Designing a minibinder against a bacterial KTSC domain-containing protein

Target sequence: MERIRVSSSNIKEIGYLLGTLEILFKNNTIYQYKQVPENIYNQLINSSSKGTYFSENIKNEFPCRKIR

Starting binder, the first baseline: MSPEQRRMMREIERMSERFHRRTRELMREVGPELREAVFDLQADAMDRIIALVENLSPEKYLEVRAIVDEVSAELERRYGPEGRRAAAASQ

Folding the sequences together gives this model.
Amino acid sequence: MERIRVSSSNIKEIGYLLGTLEILFKNNTIYQYKQVPENIYNQLINSSSKGTYFSENIKNEFPCRKIR
Amino acid sequence: MSPEQRRMMREIERMSERFHRRTRELMREVGPELREAVFDLQADAMDRIIALVENLSPEKYLEVRAIVDEVSAELERRYGPEGRRAAAASQ
Repeated sequence: MERIRVSSSNIKEIGYLLGTLEILFKNNTIYQYKQVPENIYNQLINSSSKGTYFSENIKNEFPCRKIR
Repeated sequence: MSPEQRRMMREIERMSERFHRRTRELMREVGPELREAVFDLQADAMDRIIALVENLSPEKYLEVRAIVDEVSAELERRYGPEGRRAAAASQ
């Protein structure tokens, strides 16, 4: 899955495809969040603080799998 | 991306939206004991679909359609109203 680099204190890259949101964290772990609506991804990407948006709106709202 | 690949991707997006919507409905309808099983079945299918879409071709598009059809049918068979009624009747 393609990811883009972002400016954040804890997130390095973000990718999205077909309801799967993939996050590479600066500690080099990768998580996939499933069943994420595209509007949530768009709000994350356009947020001025992506780490905060993630923690408040995604982390505990969508099922996830650690893949690295 | 070619016009053909763009068209195939749009169709995959529509299939995926319907697939996600129906899976969420089923997760709400089954009890907490089965919710993870419903999620896992669909999530594994989506991982296969995403791998195919990374190098999309007409052949891979047909594989995506087949996966969605097969897994949707299995979700309905196991966790849809008819499947749940059949399981309850066997008890």

All structures and binding changes here are computed predictions, not laboratory measurements.

1. Q: What happens with the binder substitutions M9→E in helix 1 and D47→Y and E54→D in helix 2? A: They are predicted to be severely damaging. In the baseline, M9 rests against target L18, D47 forms salt bridges with target K34 and R65, and E54 hydrogen-bonds to the backbone of target M1. Tyrosine cannot replace the negative charge, which may matter, but the variant cannot be placed reliably on the target, so its contacts are unknown.

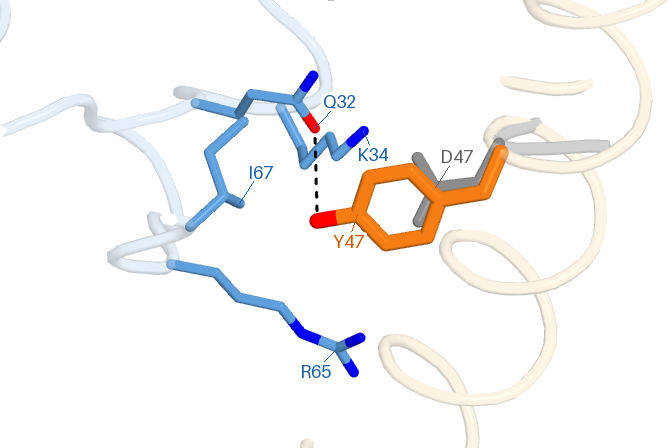
Binder D47→Y near target Q32, K34 and R65, with the old side chain gray, the new one orange and target residues blue. These views use one predicted model apiece and draw its polar contacts as dashes; the description keeps to bonds found in a majority of the models.

2. Q: How does the binder fare with H20→F in helix 1 and I49→Y in helix 2? A: The prediction is for severe damage. H20 originally hydrogen-bonds to the backbone of target L18 and lies against target Q35, while I49 only grazes target L18. No dependable complex emerges. Phenylalanine's ring cannot make that hydrogen bond, though the added bulk at position 49 could also contribute.

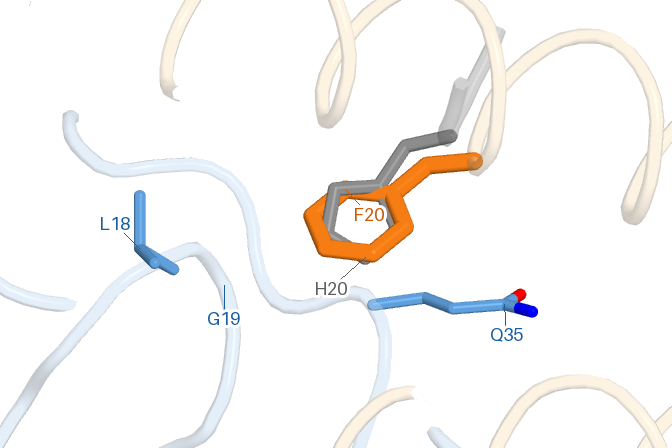
Binder H20→F beside target L18, G19 and Q35.

3. Q: What follows from M27→F in helix 1 and D44→E in helix 2? A: This pair is predicted to be damaging. M27 gives up a faint contact with target Q35, and D44 its salt bridge with target R65; neither replacement engages the target steadily. Keeping a charge need not keep a salt bridge when the side chain lengthens.

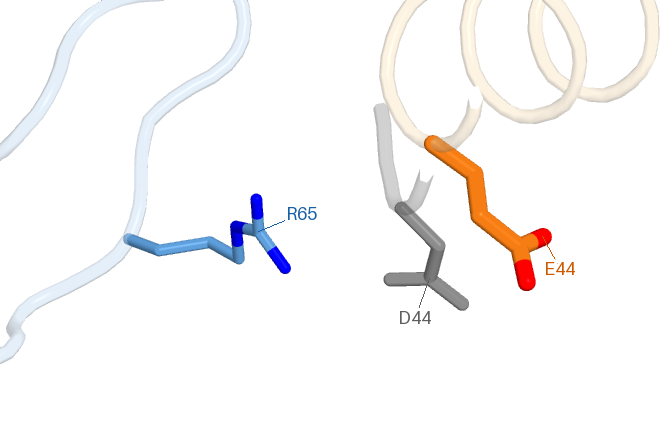
Binder D44→E with target R65.

4. Q: What if D44→E is paired with D40→K, one turn away in helix 2? A: These substitutions are predicted to be tolerated, with about no change, and are not carried forward. Both aspartates form salt bridges with target R65, and neither replacement holds a contact. Those bridges therefore seem dispensable here, which casts suspicion on M27→F in trial 3 without isolating it.

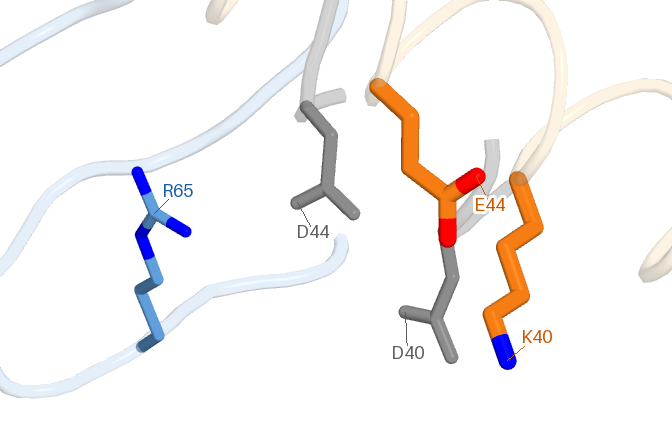
Binder D40→K and D44→E with target R65.

5. Q: What do E13→K and S16→R in helix 1 do alongside I50→V in helix 2? A: Together they are predicted to be highly damaging. Baseline E13 and S16 skim target L18, while I50 nestles against target M1, L17 and T20. The variant has no trustworthy bound position. Valine may fill that patch less well, or the new positive side chains may be poor neighbours for the target's leucine.

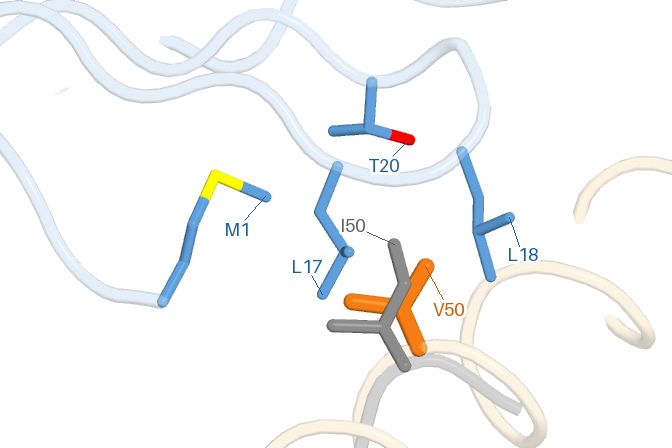
Binder I50→V among target M1, L17, L18 and T20.

6. Q: What is the effect of S16→F and R24→T, both in helix 1? A: The predicted effect is severely damaging. F16 makes fuller contact with target L18 than serine does, and position 24 loses its slight touch on target Q35. Binder F39 and Q42 gain contacts with target Q35, and binder E54 settles against target M1, but binder H20 loses its hydrogen bond to the target L18 backbone. That bond may be worth more than the gains.

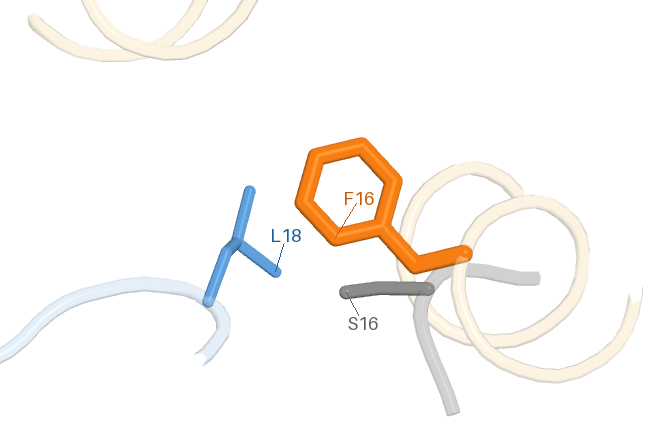
Binder S16→F next to target L18.

7. Q: How do M9→G in helix 1 and F39→H in helix 2 compare with the baseline? A: They are predicted to be damaging. Glycine drops methionine's contact with target L18, while H39 still lies against target K34 and P63, as F39 does. Glycine may loosen the helix, or the more polar ring may be a poorer match for proline and the hydrocarbon stem of lysine.

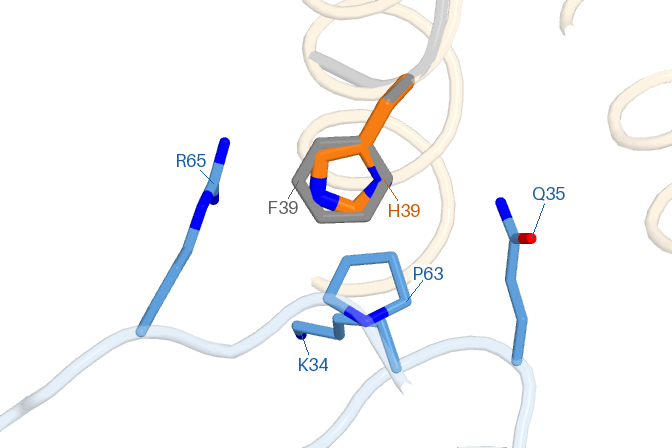
Binder F39→H with target K34, Q35, P63 and R65.

8. Q: What comes of combining R24→T, F39→W and D44→P? A: Heavy damage is predicted. In the baseline, R24 brushes target Q35, F39 covers target K34 and P63, and D44 pairs with target R65. The new contacts are too uncertain to read. Proline lacks the backbone hydrogen a helix relies on and may distort helix 2, and tryptophan may be too large for its site.

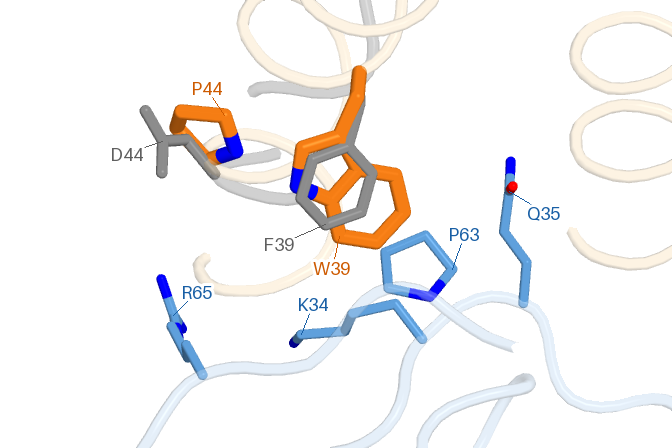
Binder F39→W and D44→P near target K34, P63 and R65.

9. Q: What about M27→D in helix 1 with M46→I and V53→A in helix 2? A: This set is predicted to be strongly damaging. M46 and V53 both press against target L18 in the baseline, and M27 just reaches target Q35. The variant finds no reliable placement. Branched isoleucine and small alanine might spoil the hydrophobic fit around that leucine, but the new charge at position 27 cannot be ruled out.

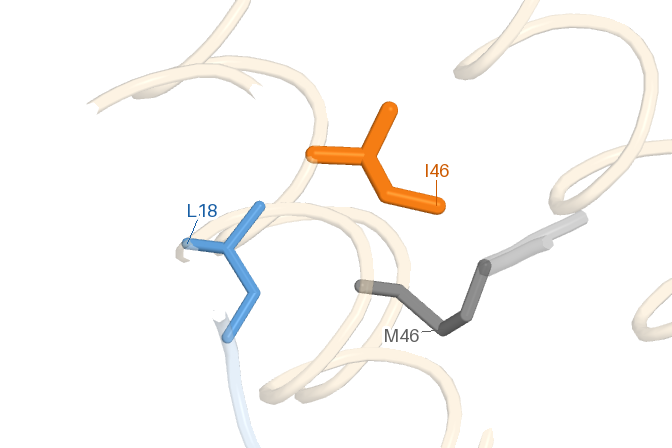
Binder M46→I beside target L18, with the variant superimposed on the baseline's pose.

10. Q: How does the design respond to H20→Y and I50→S? A: The pair is predicted to be severely damaging. Y20 preserves histidine's hydrogen bond to the target L18 backbone and its contact with target Q35. S50 only skims target L17 and L18, whereas isoleucine sits firmly against target M1, L17 and T20. Lost hydrophobic contact at position 50 is the likelier cause, though the two changes are not separated.

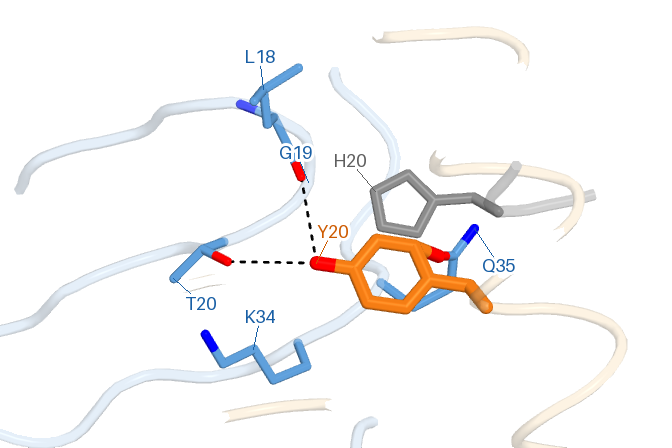
Binder H20→Y near target L18, G19 and Q35.

11. Q: What happens when helix 2 takes D44→Q and D47→Q? A: The change is predicted to be damaging. The neutral glutamines make no lasting contact, so the salt bridges from D44 to target R65 and from D47 to target K34 and R65 disappear. Binder I50 also slips away from target T20. Comparison with trial 4 suggests that D47 is the more important acid.

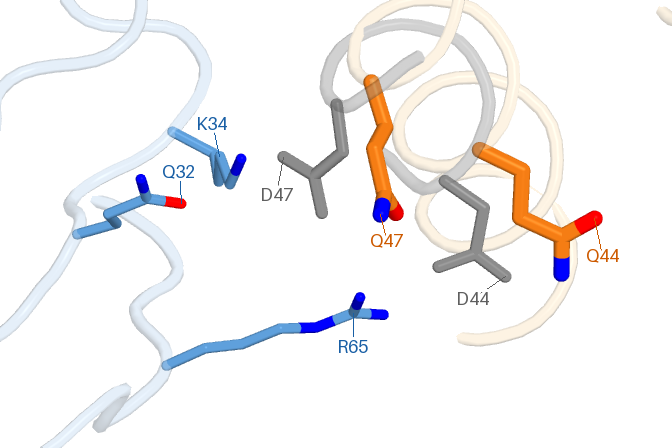
Binder D44→Q and D47→Q with target Q32, K34 and R65.

12. Q: And if the same positions take D44→P and D47→L? A: These are predicted to be highly damaging. Neither residue can replace the aspartates' charge pairing with the target's K34 and R65 patch, and no credible complex is obtained. The penalty exceeds that of the glutamines, perhaps because proline also disturbs the helix or leucine suits charged neighbours poorly.

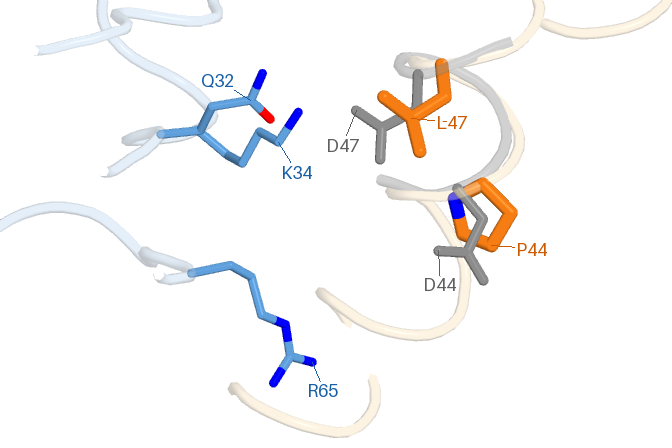
Binder D44→P and D47→L with target Q32, K34 and R65.

13. Q: What do M9→I, I49→T and I50→F do together? A: Severe damage is the predicted result. Position 9 loses target L18, which position 49 still grazes. F50 meets target M1, L17 and T20 just as isoleucine does, and binder Q42 gains a hydrogen bond to target Q35. These contacts do not explain so large a decline, though the ring may fit less comfortably.

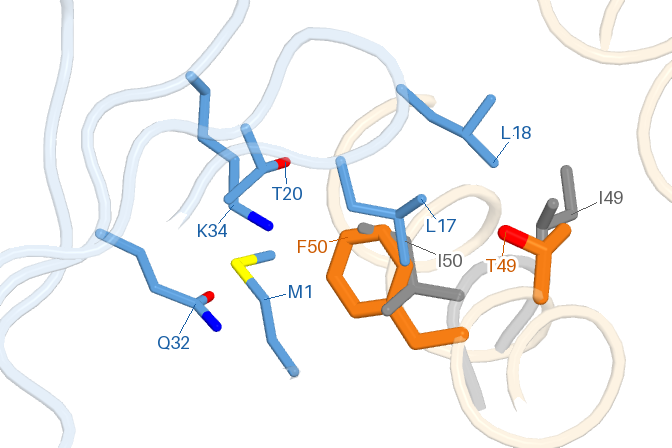
Binder I50→F and I49→T near target M1, L17, L18 and T20.

14. Q: How does helix 1 take M9→Q and E13→M? A: Both together are predicted to be tolerated, leaving the design about level with the baseline, which is kept. Q9 lacks methionine's contact with target L18, M13 touches that leucine as lightly as glutamate does, and binder I50 gains contact with it. The M9 contact thus appears replaceable, so its loss alone is an unlikely explanation for trials 7 and 13.

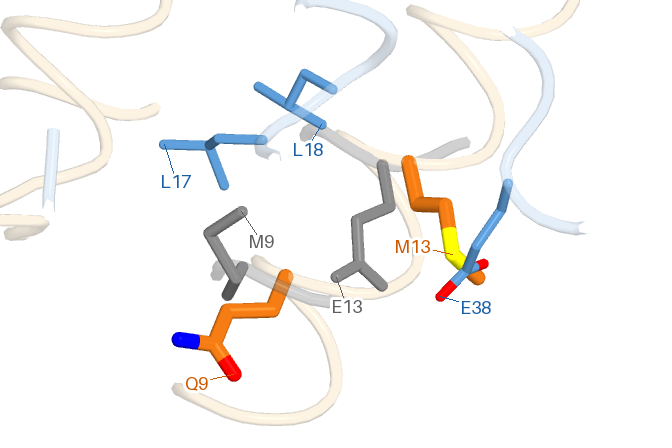
Binder M9→Q and E13→M with target L17, L18 and E38.

15. Q: What results from F39→Y, M46→L and D47→G along helix 2? A: The trio is predicted to be strongly damaging. Baseline F39 meets target K34 and P63, M46 meets target L18, and D47 bridges to target K34 and R65. How the variant would sit is unclear. Glycine removes a charge and can weaken a helix, making it a plausible cause, although the milder substitutions may contribute.

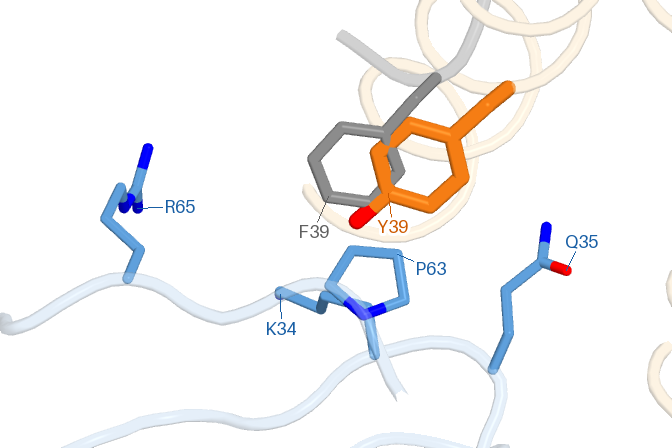
Binder F39→Y with target K34, Q35, P63 and R65.

16. Q: Where do D47→A and E54→P leave the design? A: They are predicted to be damaging. Alanine gives up the salt bridges to target K34 and R65, and proline the hydrogen bond to the target M1 backbone. Neither makes a steady contact in return, and either loss could account for the decline.

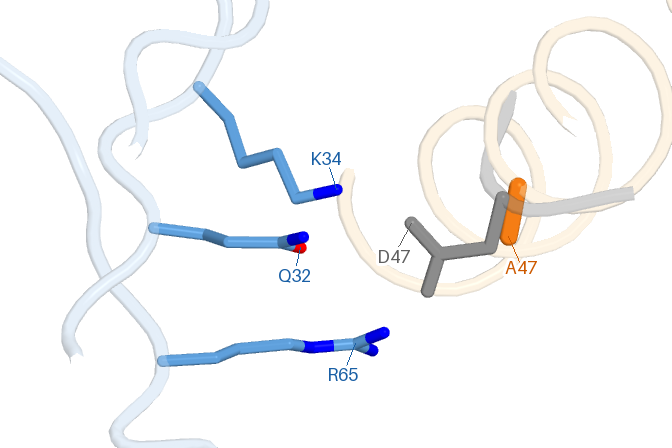
Binder D47→A near target Q32, K34 and R65.

17. Q: What happens with M9→R in helix 1 plus A43→S and M46→E in helix 2? A: The combination is predicted to be severely damaging, so the starting design remains the baseline. There, both methionines lean on target L18, and A43 lightly touches target K34 and R65. The variant's position cannot be established. Putting charges around a hydrophobic leucine is probably unfavorable.

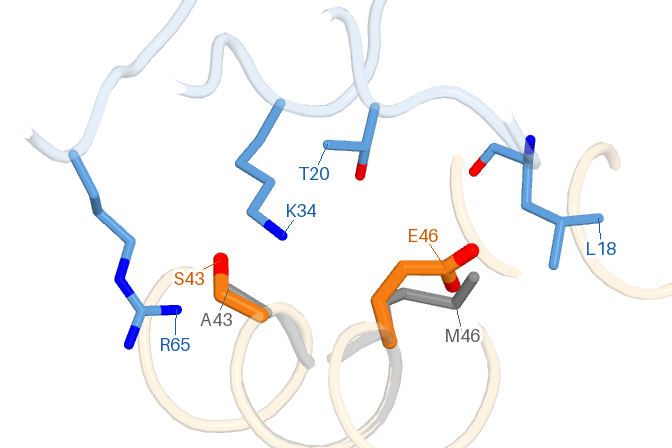
Binder M46→E and A43→S with target L18, T20, K34 and R65.

18. Q: What is the effect of E33→G in a binder loop and A87→S in helix 4? A: The pair is predicted to be advantageous, and both substitutions enter the baseline. Neither position has a steady target contact before or after, so contacts do not explain the gain. An indirect effect on the binder's fold, such as glycine easing the loop's turn, is possible.

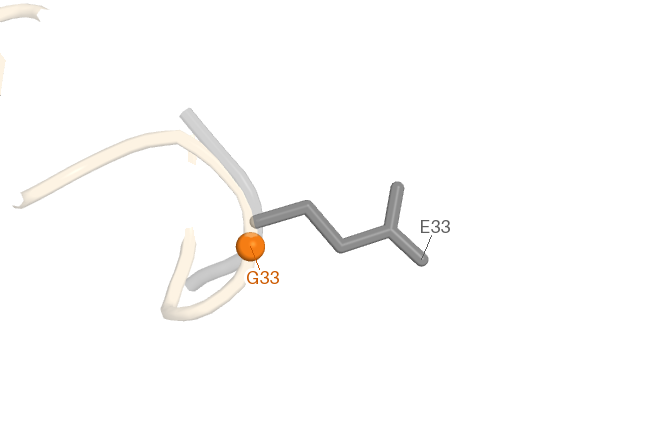
Binder E33→G, with no target residue close enough to be drawn.

19. Q: How does this new baseline respond to H20→N and T23→S in helix 1 with E70→R in helix 3? A: The set is predicted to be advantageous, and all three are kept. N20 retains the hydrogen bond to the target L18 backbone and the contact with target Q35. Position 23 still brushes target Q35, and position 70 stays out of contact. Elsewhere, binder E13 gains contact with target L18, binder M27 with target P63, and binder F39 with target C64. Smaller side chains at 20 and 23 may let the binder settle closer, but no single substitution can be credited.

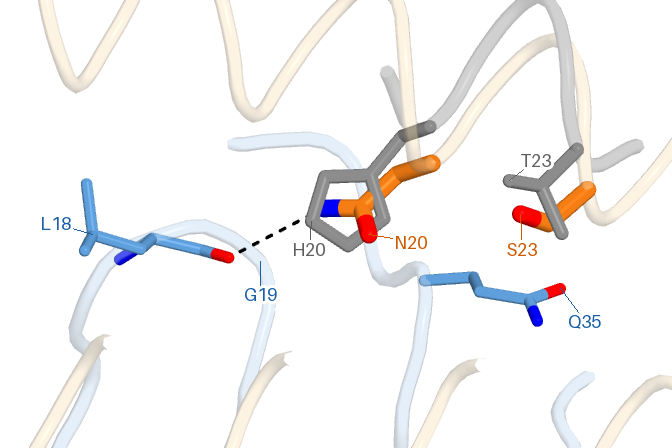
Binder H20→N and T23→S beside target L18, G19 and Q35.

The best design overall carries H20→N, T23→S, E33→G, E70→R and A87→S. It is predicted to be far better than the start, with a confidently modelled interface.

Final sequence: MSPEQRRMMREIERMSERFNRRSRELMREVGPGLREAVFDLQADAMDRIIALVENLSPEKYLEVRAIVDRVSAELERRYGPEGRRASAASQ

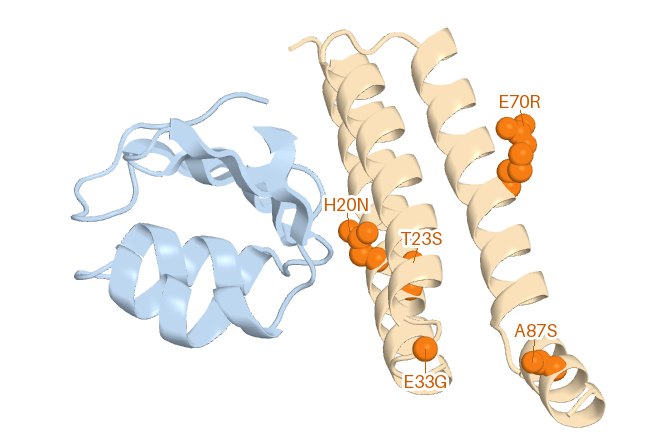
The whole final complex, with the target pale blue, the binder pale orange and side chains that differ from the start as orange spheres.

What does this target want from a binder? The predictions favor hydrophobic cover for target L18, supplied by binder I12, M46 and V53, with M9 apparently more negotiable. They also favor isoleucine at binder position 50, against target M1, L17 and T20. Binder position 20 appears to need a side chain that hydrogen-bonds to the target L18 backbone, as compact asparagine does.

Further along the interface, the favored design keeps F39 against target K34 and P63 through R65, small A43 against target K34 and R65, and acidic D47 paired with those two basic residues. The salt bridges from binder D40 and D44 seem less essential. Hydrogen bonds from binder Q42 to target Q35, and from binder R24 and E54 to the backbones of target E61 and M1 respectively, round out the modelled fit.

Because substitutions always come in groups here, these preferences are inferences. The predictions argue against reshaping or charging the hydrophobic side chains at binder positions 39, 46, 50 and 53, removing the acid at 47, losing the hydrogen bond at 20, and putting proline or glycine into helix 2.